Fitting a helical minibinder to a four helix bundle

How can a small protein cover a surface where oily side chains lie among charged ones? Burying nonpolar groups is generally favorable, but taking water away from a charge is costly unless a partner replaces it. That is the problem at this site on a four helix bundle protein from Gammaproteobacteria, where phenylalanines and aliphatic residues mingle with arginines.

The target sequence is: MKTANSAQATPVAIHDCHQLLAWIIPQLDHFPQARRFTLGEKLEWLLMDVLEFLLEAAYQKGDAKLQMLARANRKLAVARHLWRLGFELKVCSFNAYQHGAELMVDLRKALFSRIVVTGMPEHAGAARRVVEQQTVEPALRQPQQEPAR

The starting binder, with 63 residues and two helices, is: MDDIIDFLESELEYAIKEYEIAEEALKSSKPTGTTKKIYSELLEEFEEEMEELEDLLRAKKKR

Structure prediction before any mutation:
Amino acid sequence: MKTANSAQATPVAIHDCHQLLAWIIPQLDHFPQARRFTLGEKLEWLLMDVLEFLLEAAYQKGDAKLQMLARANRKLAVARHLWRLGFELKVCSFNAYQHGAELMVDLRKALFSRIVVTGMPEHAGAARRVVEQQTVEPALRQPQQEPAR
Amino acid sequence: MDDIIDFLESELEYAIKEYEIAEEALKSSKPTGTTKKIYSELLEEFEEEMEELEDLLRAKKKR
């Protein structure tokens, strides 16, 4: 819960990464065998690396934290690209692609906000909070919000 | 399908917004060293993403 002491709370990015992994790993198990052991395996490892770097970053400060967050971001960028490739190769449906892509975007927003805020000077706290809200506080999304099913 | 076009357009809008925020952070905080390098890498990433999304949208809309 991130409303507790922020040094002890799970950051939004870690939560988003957990949700992405919990959802996408079963999706990767449905890939055709040839794609599962190439594209699927790469995606799984990339996203597990993202989680590891986020967890390490939670215990770091300054440049070390920033470098861990940047490494997570690069891994996520590759994962997002490969996820789209999977859709282009028709390994997953559009609905699955869209949902996975949305989860990855949510994760990137949280990660991006932390990178920008972590890099800003401490005395710029008000400006840092504005940036954080603009990157993490999504407006209500376009029509793919949770419909009644 | 038109739903993929709408989704990709939404993705492009987010990438542009993130680019603008990163660009403003770079200009207003004037970071140095590691922070400047990482902010610059973010800008490059968002530029590349915007180009890719624009190319994909162009291809999907070509009929």

All structures and outcomes here are computed rather than measured, with each effect judged by comparing predicted interfaces. Every mutant is made from and compared with the baseline, the best design so far.

What happens when the binder's second helix takes two changes, Phe46 to Arg and Glu49 to Arg? The pair is predicted to be neutral, and the starting design remains the baseline. Phe46 lies against target Arg108 and Phe112, while Glu49 forms salt bridges with target Arg80 and Arg108. In the mutant, Arg46 sits beside target Arg108 and Arg49 beside target Arg80. Trading salt bridges for like charges would usually be costly, so these contacts do not explain the result.

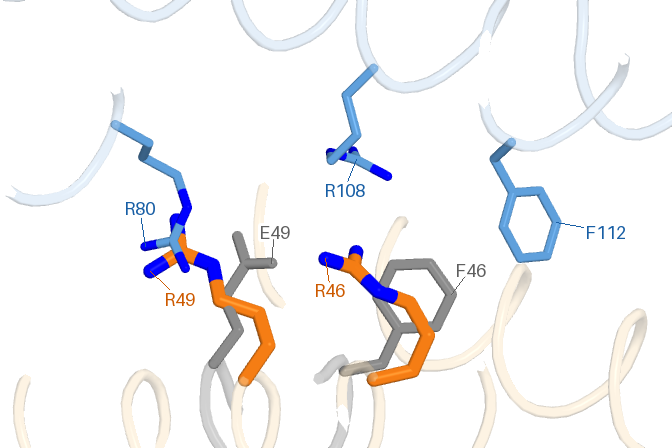
Phe46 to Arg and Glu49 to Arg, with old side chains in gray, new ones in orange, and target Arg80, Arg108 and Phe112 in blue. Here and below, any dashes link polar atoms that lie close in one sampled model; the text goes by what most predictions agree on, which may be fewer bonds.

How does Tyr14 to Gln, in the binder's first helix, fare? Predicted affinity increases, and this mutant becomes the baseline. The tyrosine rests against target Lys109 and hydrogen bonds to it, whereas the glutamine keeps the contact without the bond. A smaller, flexible polar group may sit more comfortably beside the lysine, though the contacts show no clear cause.

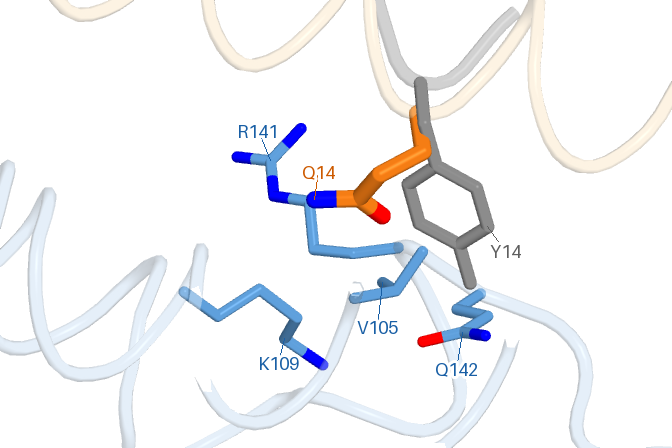
Tyr14 to Gln, with target Val105 and Lys109.

What about Leu42 to His, in the binder's second helix? This change is predicted to be deleterious, so the leucine stays. Leu42 nestles against target Phe112 and Ile115. Histidine still meets Phe112 but trades Ile115 for the target's polar Asn73, which suggests that a polar ring covers this oily patch less well.

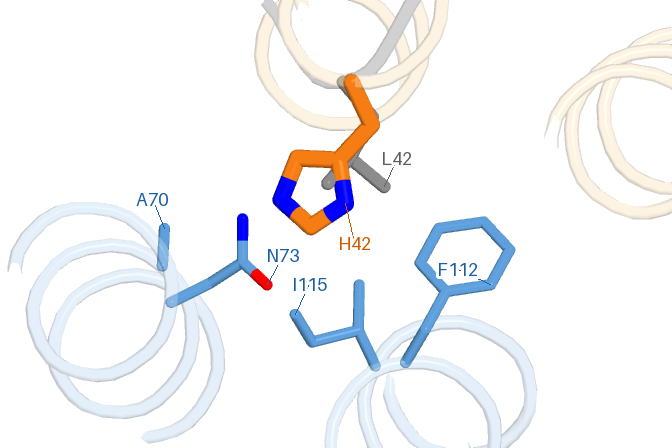
Leu42 to His, with target Asn73, Phe112 and Ile115.

Does reversing a charge near the binder's amino terminus, Asp3 to Arg, matter? Predicted affinity is essentially unchanged, and the baseline stands. Both side chains touch target Phe94, and arginine adds a hydrogen bond to target Asn95. Such a bond may bring little if it merely replaces one made to water.

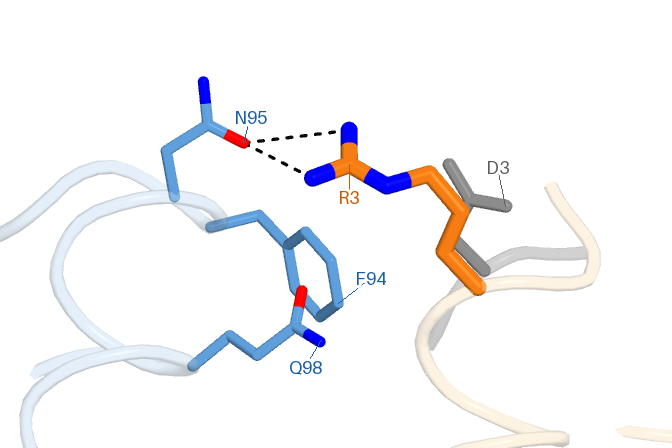
Asp3 to Arg, with target Phe94, Asn95 and Gln98.

What follows from Tyr39 to Met in the binder's second helix? Predicted affinity decreases, and the mutant is set aside. Tyr39 lies against target Val116 and Gly119 and hydrogen bonds to the backbone of Val116. Methionine finds no lasting partner, the binder shifts on the target, and binder Glu18 loses touch with target Phe112. A flexible chain apparently cannot hold the place that the rigid ring occupies.

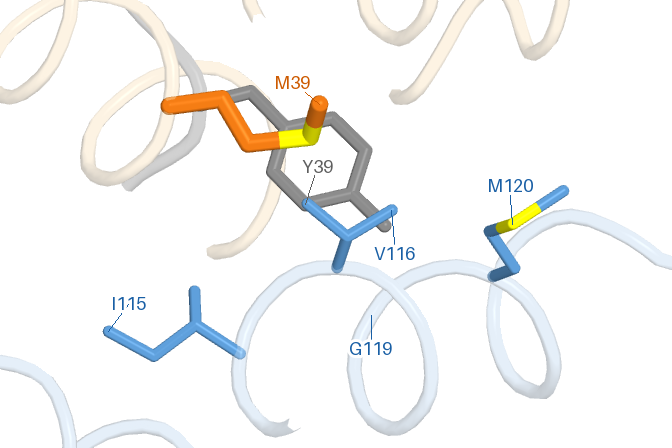
Tyr39 to Met, with target Ile115, Val116, Gly119 and Met120.

And Glu13 to Met, in the binder's first helix? The prediction is neutral, so the change is not kept. Neither side chain makes a persistent contact with the target, which probably explains why replacing a charge with a nonpolar group has so little effect.

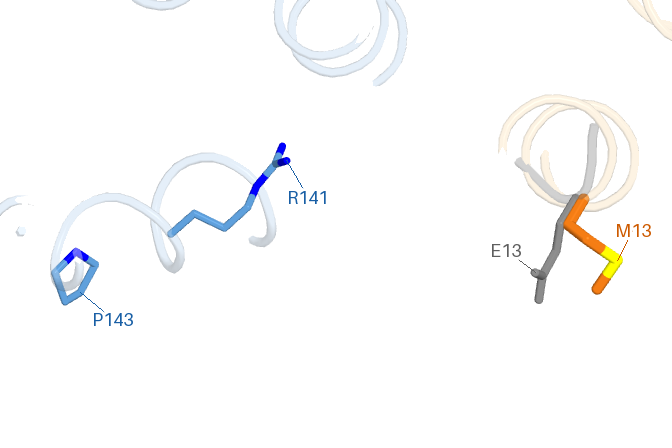
Glu13 to Met, with target Arg141 and Pro143.

How does the binder respond to Glu41 to Thr together with Glu52 to Ser, both in its second helix? The combination is predicted to be deleterious, and both glutamates stay. Glu41 forms a salt bridge with target Arg74, which Thr41 cannot replace. Glu52 hydrogen bonds to target His81, while Ser52 only grazes target Arg84. Short, uncharged side chains seem poorly suited to reaching this basic surface, although the loss cannot be assigned to either change alone.

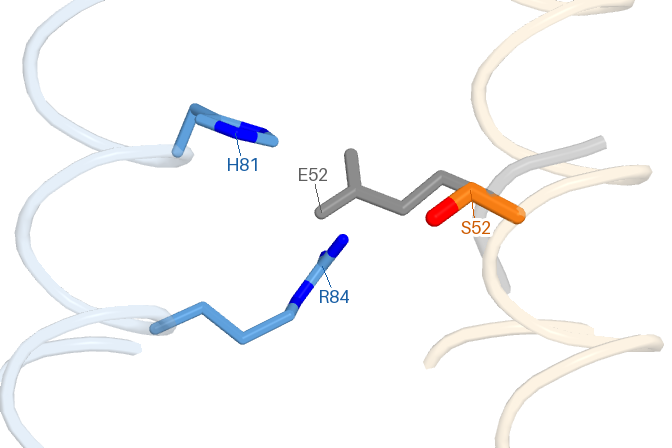
Glu52 to Ser, with target His81 and Arg84.

What if the binder loses just a hydroxyl group, through Tyr39 to Phe? Predicted affinity increases, and Phe39 joins Gln14 in the baseline. The hydrogen bond to the backbone of target Val116 disappears, but the ring now lies against target Ile115, Val116 and Met120. Nearby, binder Ala25 meets target His123 and binder Leu26 meets target Met120. Taken with the methionine mutant, this suggests that the ring is the useful part of tyrosine, and that it settles better among nonpolar neighbors without a hydroxyl to satisfy.

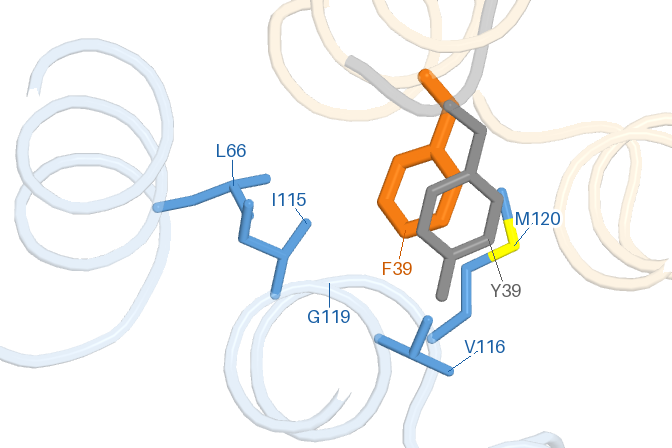
Tyr39 to Phe, with target Leu66, Ile115, Val116 and Met120.

What comes of pairing Asp3 to Arg with Ile21 to Thr in the binder's first helix? Together they are predicted to be neutral, and neither is carried forward. Arg3 again touches target Phe94 and bonds to target Asn95. Ile21 contacts target Phe112 and Val130, while Thr21 contacts target Phe112 and Ala126, so one small nonpolar partner may stand in for another.

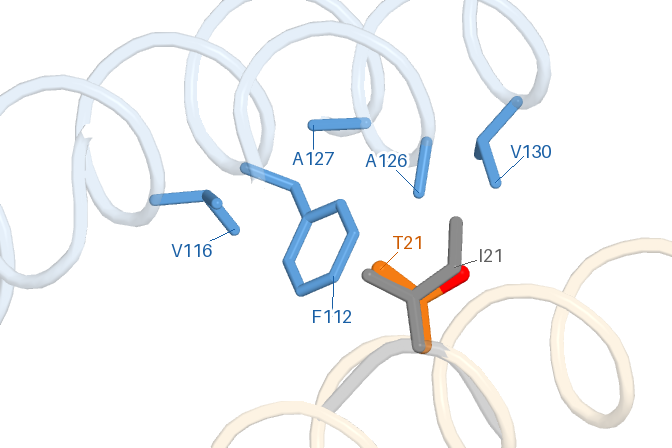
Ile21 to Thr, with target Phe112, Ala126 and Val130.

How does a branched aliphatic side chain do in the binder's second helix, with Phe39 to Ile? Predicted affinity decreases, so phenylalanine remains. Of the ring's target partners, Ile115, Val116 and Met120, isoleucine keeps only Met120, and binder Leu26 loses its own contact with that methionine. Being hydrophobic appears insufficient here, and the reach and flat face of a ring probably matter too.

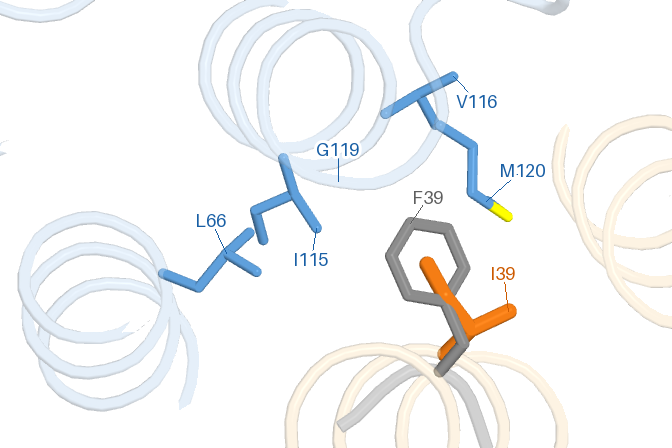
Phe39 to Ile, with target Ile115, Val116 and Met120.

What does Ile38 to His do, one position earlier in the binder? It is predicted to be strongly deleterious and is discarded. Ile38 fits against target Leu66, Gln67 and Ala70. Histidine keeps Leu66 and Ala70, but both it and binder Thr34 lose contact with Gln67. That modest difference hardly accounts for so large a drop. One plausible cause is that the ring's polar nitrogens are pressed against nonpolar side chains without hydrogen bonding partners.

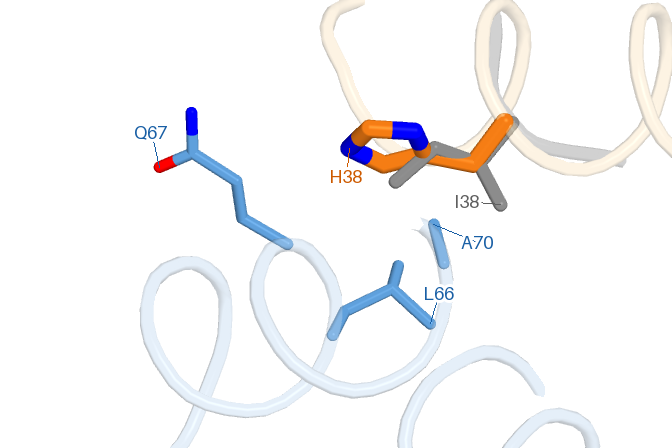
Ile38 to His, with target Leu66, Gln67 and Ala70.

Is there an effect from Lys17 to Glu, a charge reversal in the binder's first helix? Predicted affinity holds about level, and the baseline is retained. Lysine only brushes target Gln133. Glutamate touches target Val130, while binder Ile21 loses its contact with that valine. Neither residue at position 17 forms a salt bridge with the target, which may be why the sign of the charge matters little.

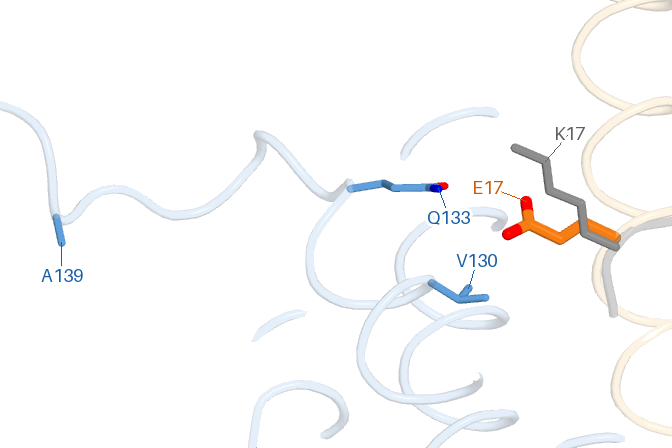
Lys17 to Glu, with target Val130 and Gln133.

What happens with Ile4 to Tyr, near the start of the binder's first helix? The change is predicted to be beneficial and enters the baseline. Isoleucine touches target Phe87 and Phe94. Tyrosine keeps both, extends to target Tyr97 and Glu88, and hydrogen bonds to that glutamate. Salt bridges also appear between binder Glu11 and target Arg84, and between binder Lys60 and target Glu88. The larger ring likely fills this aromatic cluster more completely.

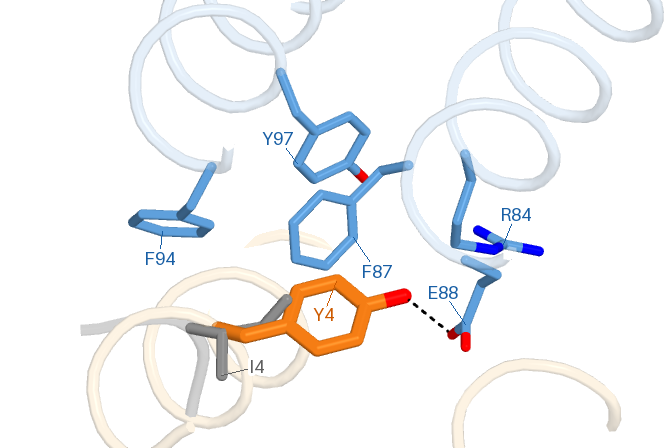
Ile4 to Tyr, with target Phe87, Glu88, Phe94 and Tyr97.

And Ser29 to Tyr, at the other end of that binder helix? Here predicted affinity decreases, and serine is retained. Ser29 hydrogen bonds to Glu122 and His123 in a target loop. Tyrosine gives up those bonds to lean on target Met120 and His123, while binder Ile21, Ala25 and Leu26 lose their respective contacts with target Ala126, His123 and Met120. The bulky ring seems to disturb a close fit that the small serine allows.

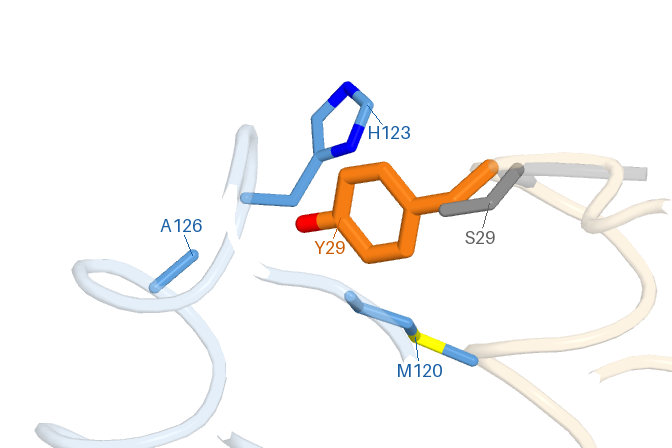
Ser29 to Tyr, with the old binder laid onto the new pose beside target Met120, His123 and Ala126.

What results when Asp3 to Arg accompanies Phe7 to Val, a turn apart in the binder's first helix? Predicted affinity increases, and both changes pass into the baseline. Arg3 keeps the contact with target Phe94 and hydrogen bonds to target Asn95 and Gln98. Phe7 lies against target Tyr97, Ala101 and Glu102, whereas Val7 meets target Phe94 and Tyr97. Farther away, binder Glu45 exchanges a hydrogen bond to target Asn73 for a salt bridge with target Arg74. The earlier neutral results for Arg3 make it tempting to credit valine. However, Val7 is not tested alone, and Arg3 now has new neighbors and a new bond, so the gain belongs to the pair.

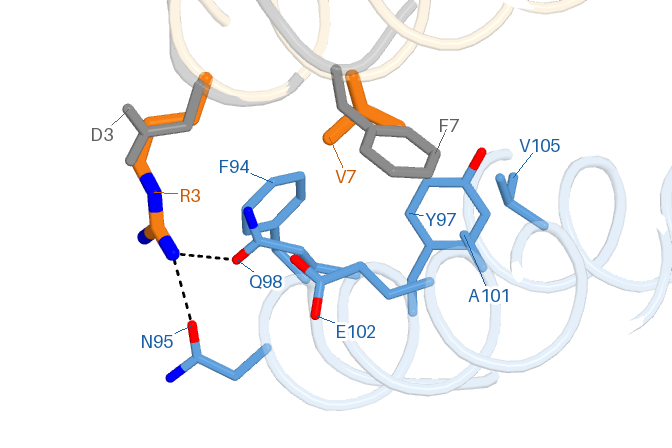
Asp3 to Arg and Phe7 to Val, with target Phe94, Asn95, Tyr97 and Gln98.

What about Ile21 to Thr in the binder's first helix with Lys60 to Glu near the end of its second? This mutant is predicted to be neutral and is not adopted. Thr21 keeps target Phe112 and Ala126 but lets go of target Val130. Lys60 has only a glancing contact with target Glu88, and Glu60 has no regular partner. Binder Tyr4 also loses its contacts with target Arg84 and Glu88, including the hydrogen bond, which hints that its value lies more in aromatic packing than in that bond.

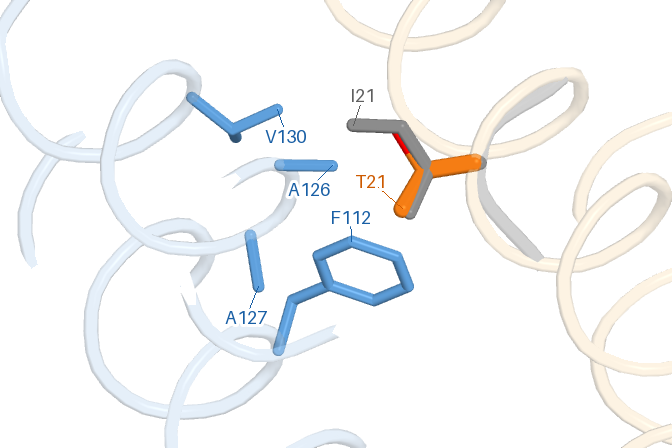
Ile21 to Thr, with target Phe112, Ala126 and Val130.

The best design therefore carries Asp3 to Arg, Ile4 to Tyr, Phe7 to Val, Tyr14 to Gln and Tyr39 to Phe. Its predicted affinity is far higher than that of the starting binder, and its interface is modelled with confidence.

Its sequence is: MDRYIDVLESELEQAIKEYEIAEEALKSSKPTGTTKKIFSELLEEFEEEMEELEDLLRAKKKR

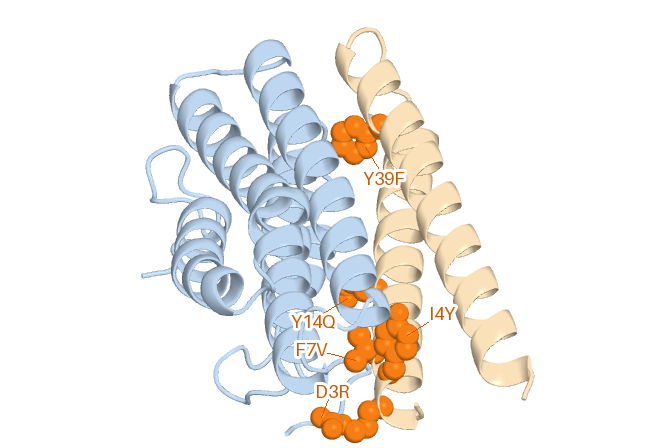
The whole final complex, with the target in pale blue, the binder in pale orange, and side chains that differ from the start as orange spheres.

For this target, the predictions favor nonpolar side chains shaped to each oily patch. Binder position 38 strongly prefers isoleucine to histidine against target Leu66 and Ala70, and position 42 prefers leucine to histidine beside target Phe112. Position 39 does best with phenylalanine against target Ile115, Val116 and Met120. Position 4 prefers tyrosine among target Phe87, Phe94 and Tyr97, with binder Arg3 and Val7 favored as a pair beside it.

Around these patches, the predictions favor glutamine at binder position 14, a small hydrogen bonding serine at 29, and keeping the glutamate pair at 41 and 52, facing target Arg74, His81 and Arg84. Not every salt bridge appears essential, since binder Glu49 can be replaced along with Phe46 at no clear predicted cost, and positions 13, 17 and 21 also tolerate the changes tried. The binder changes to avoid, by these predictions, are histidine on the oily patches, a nonaromatic side chain at 39, a bulky ring at 29, and short, uncharged side chains at 41 and 52 together.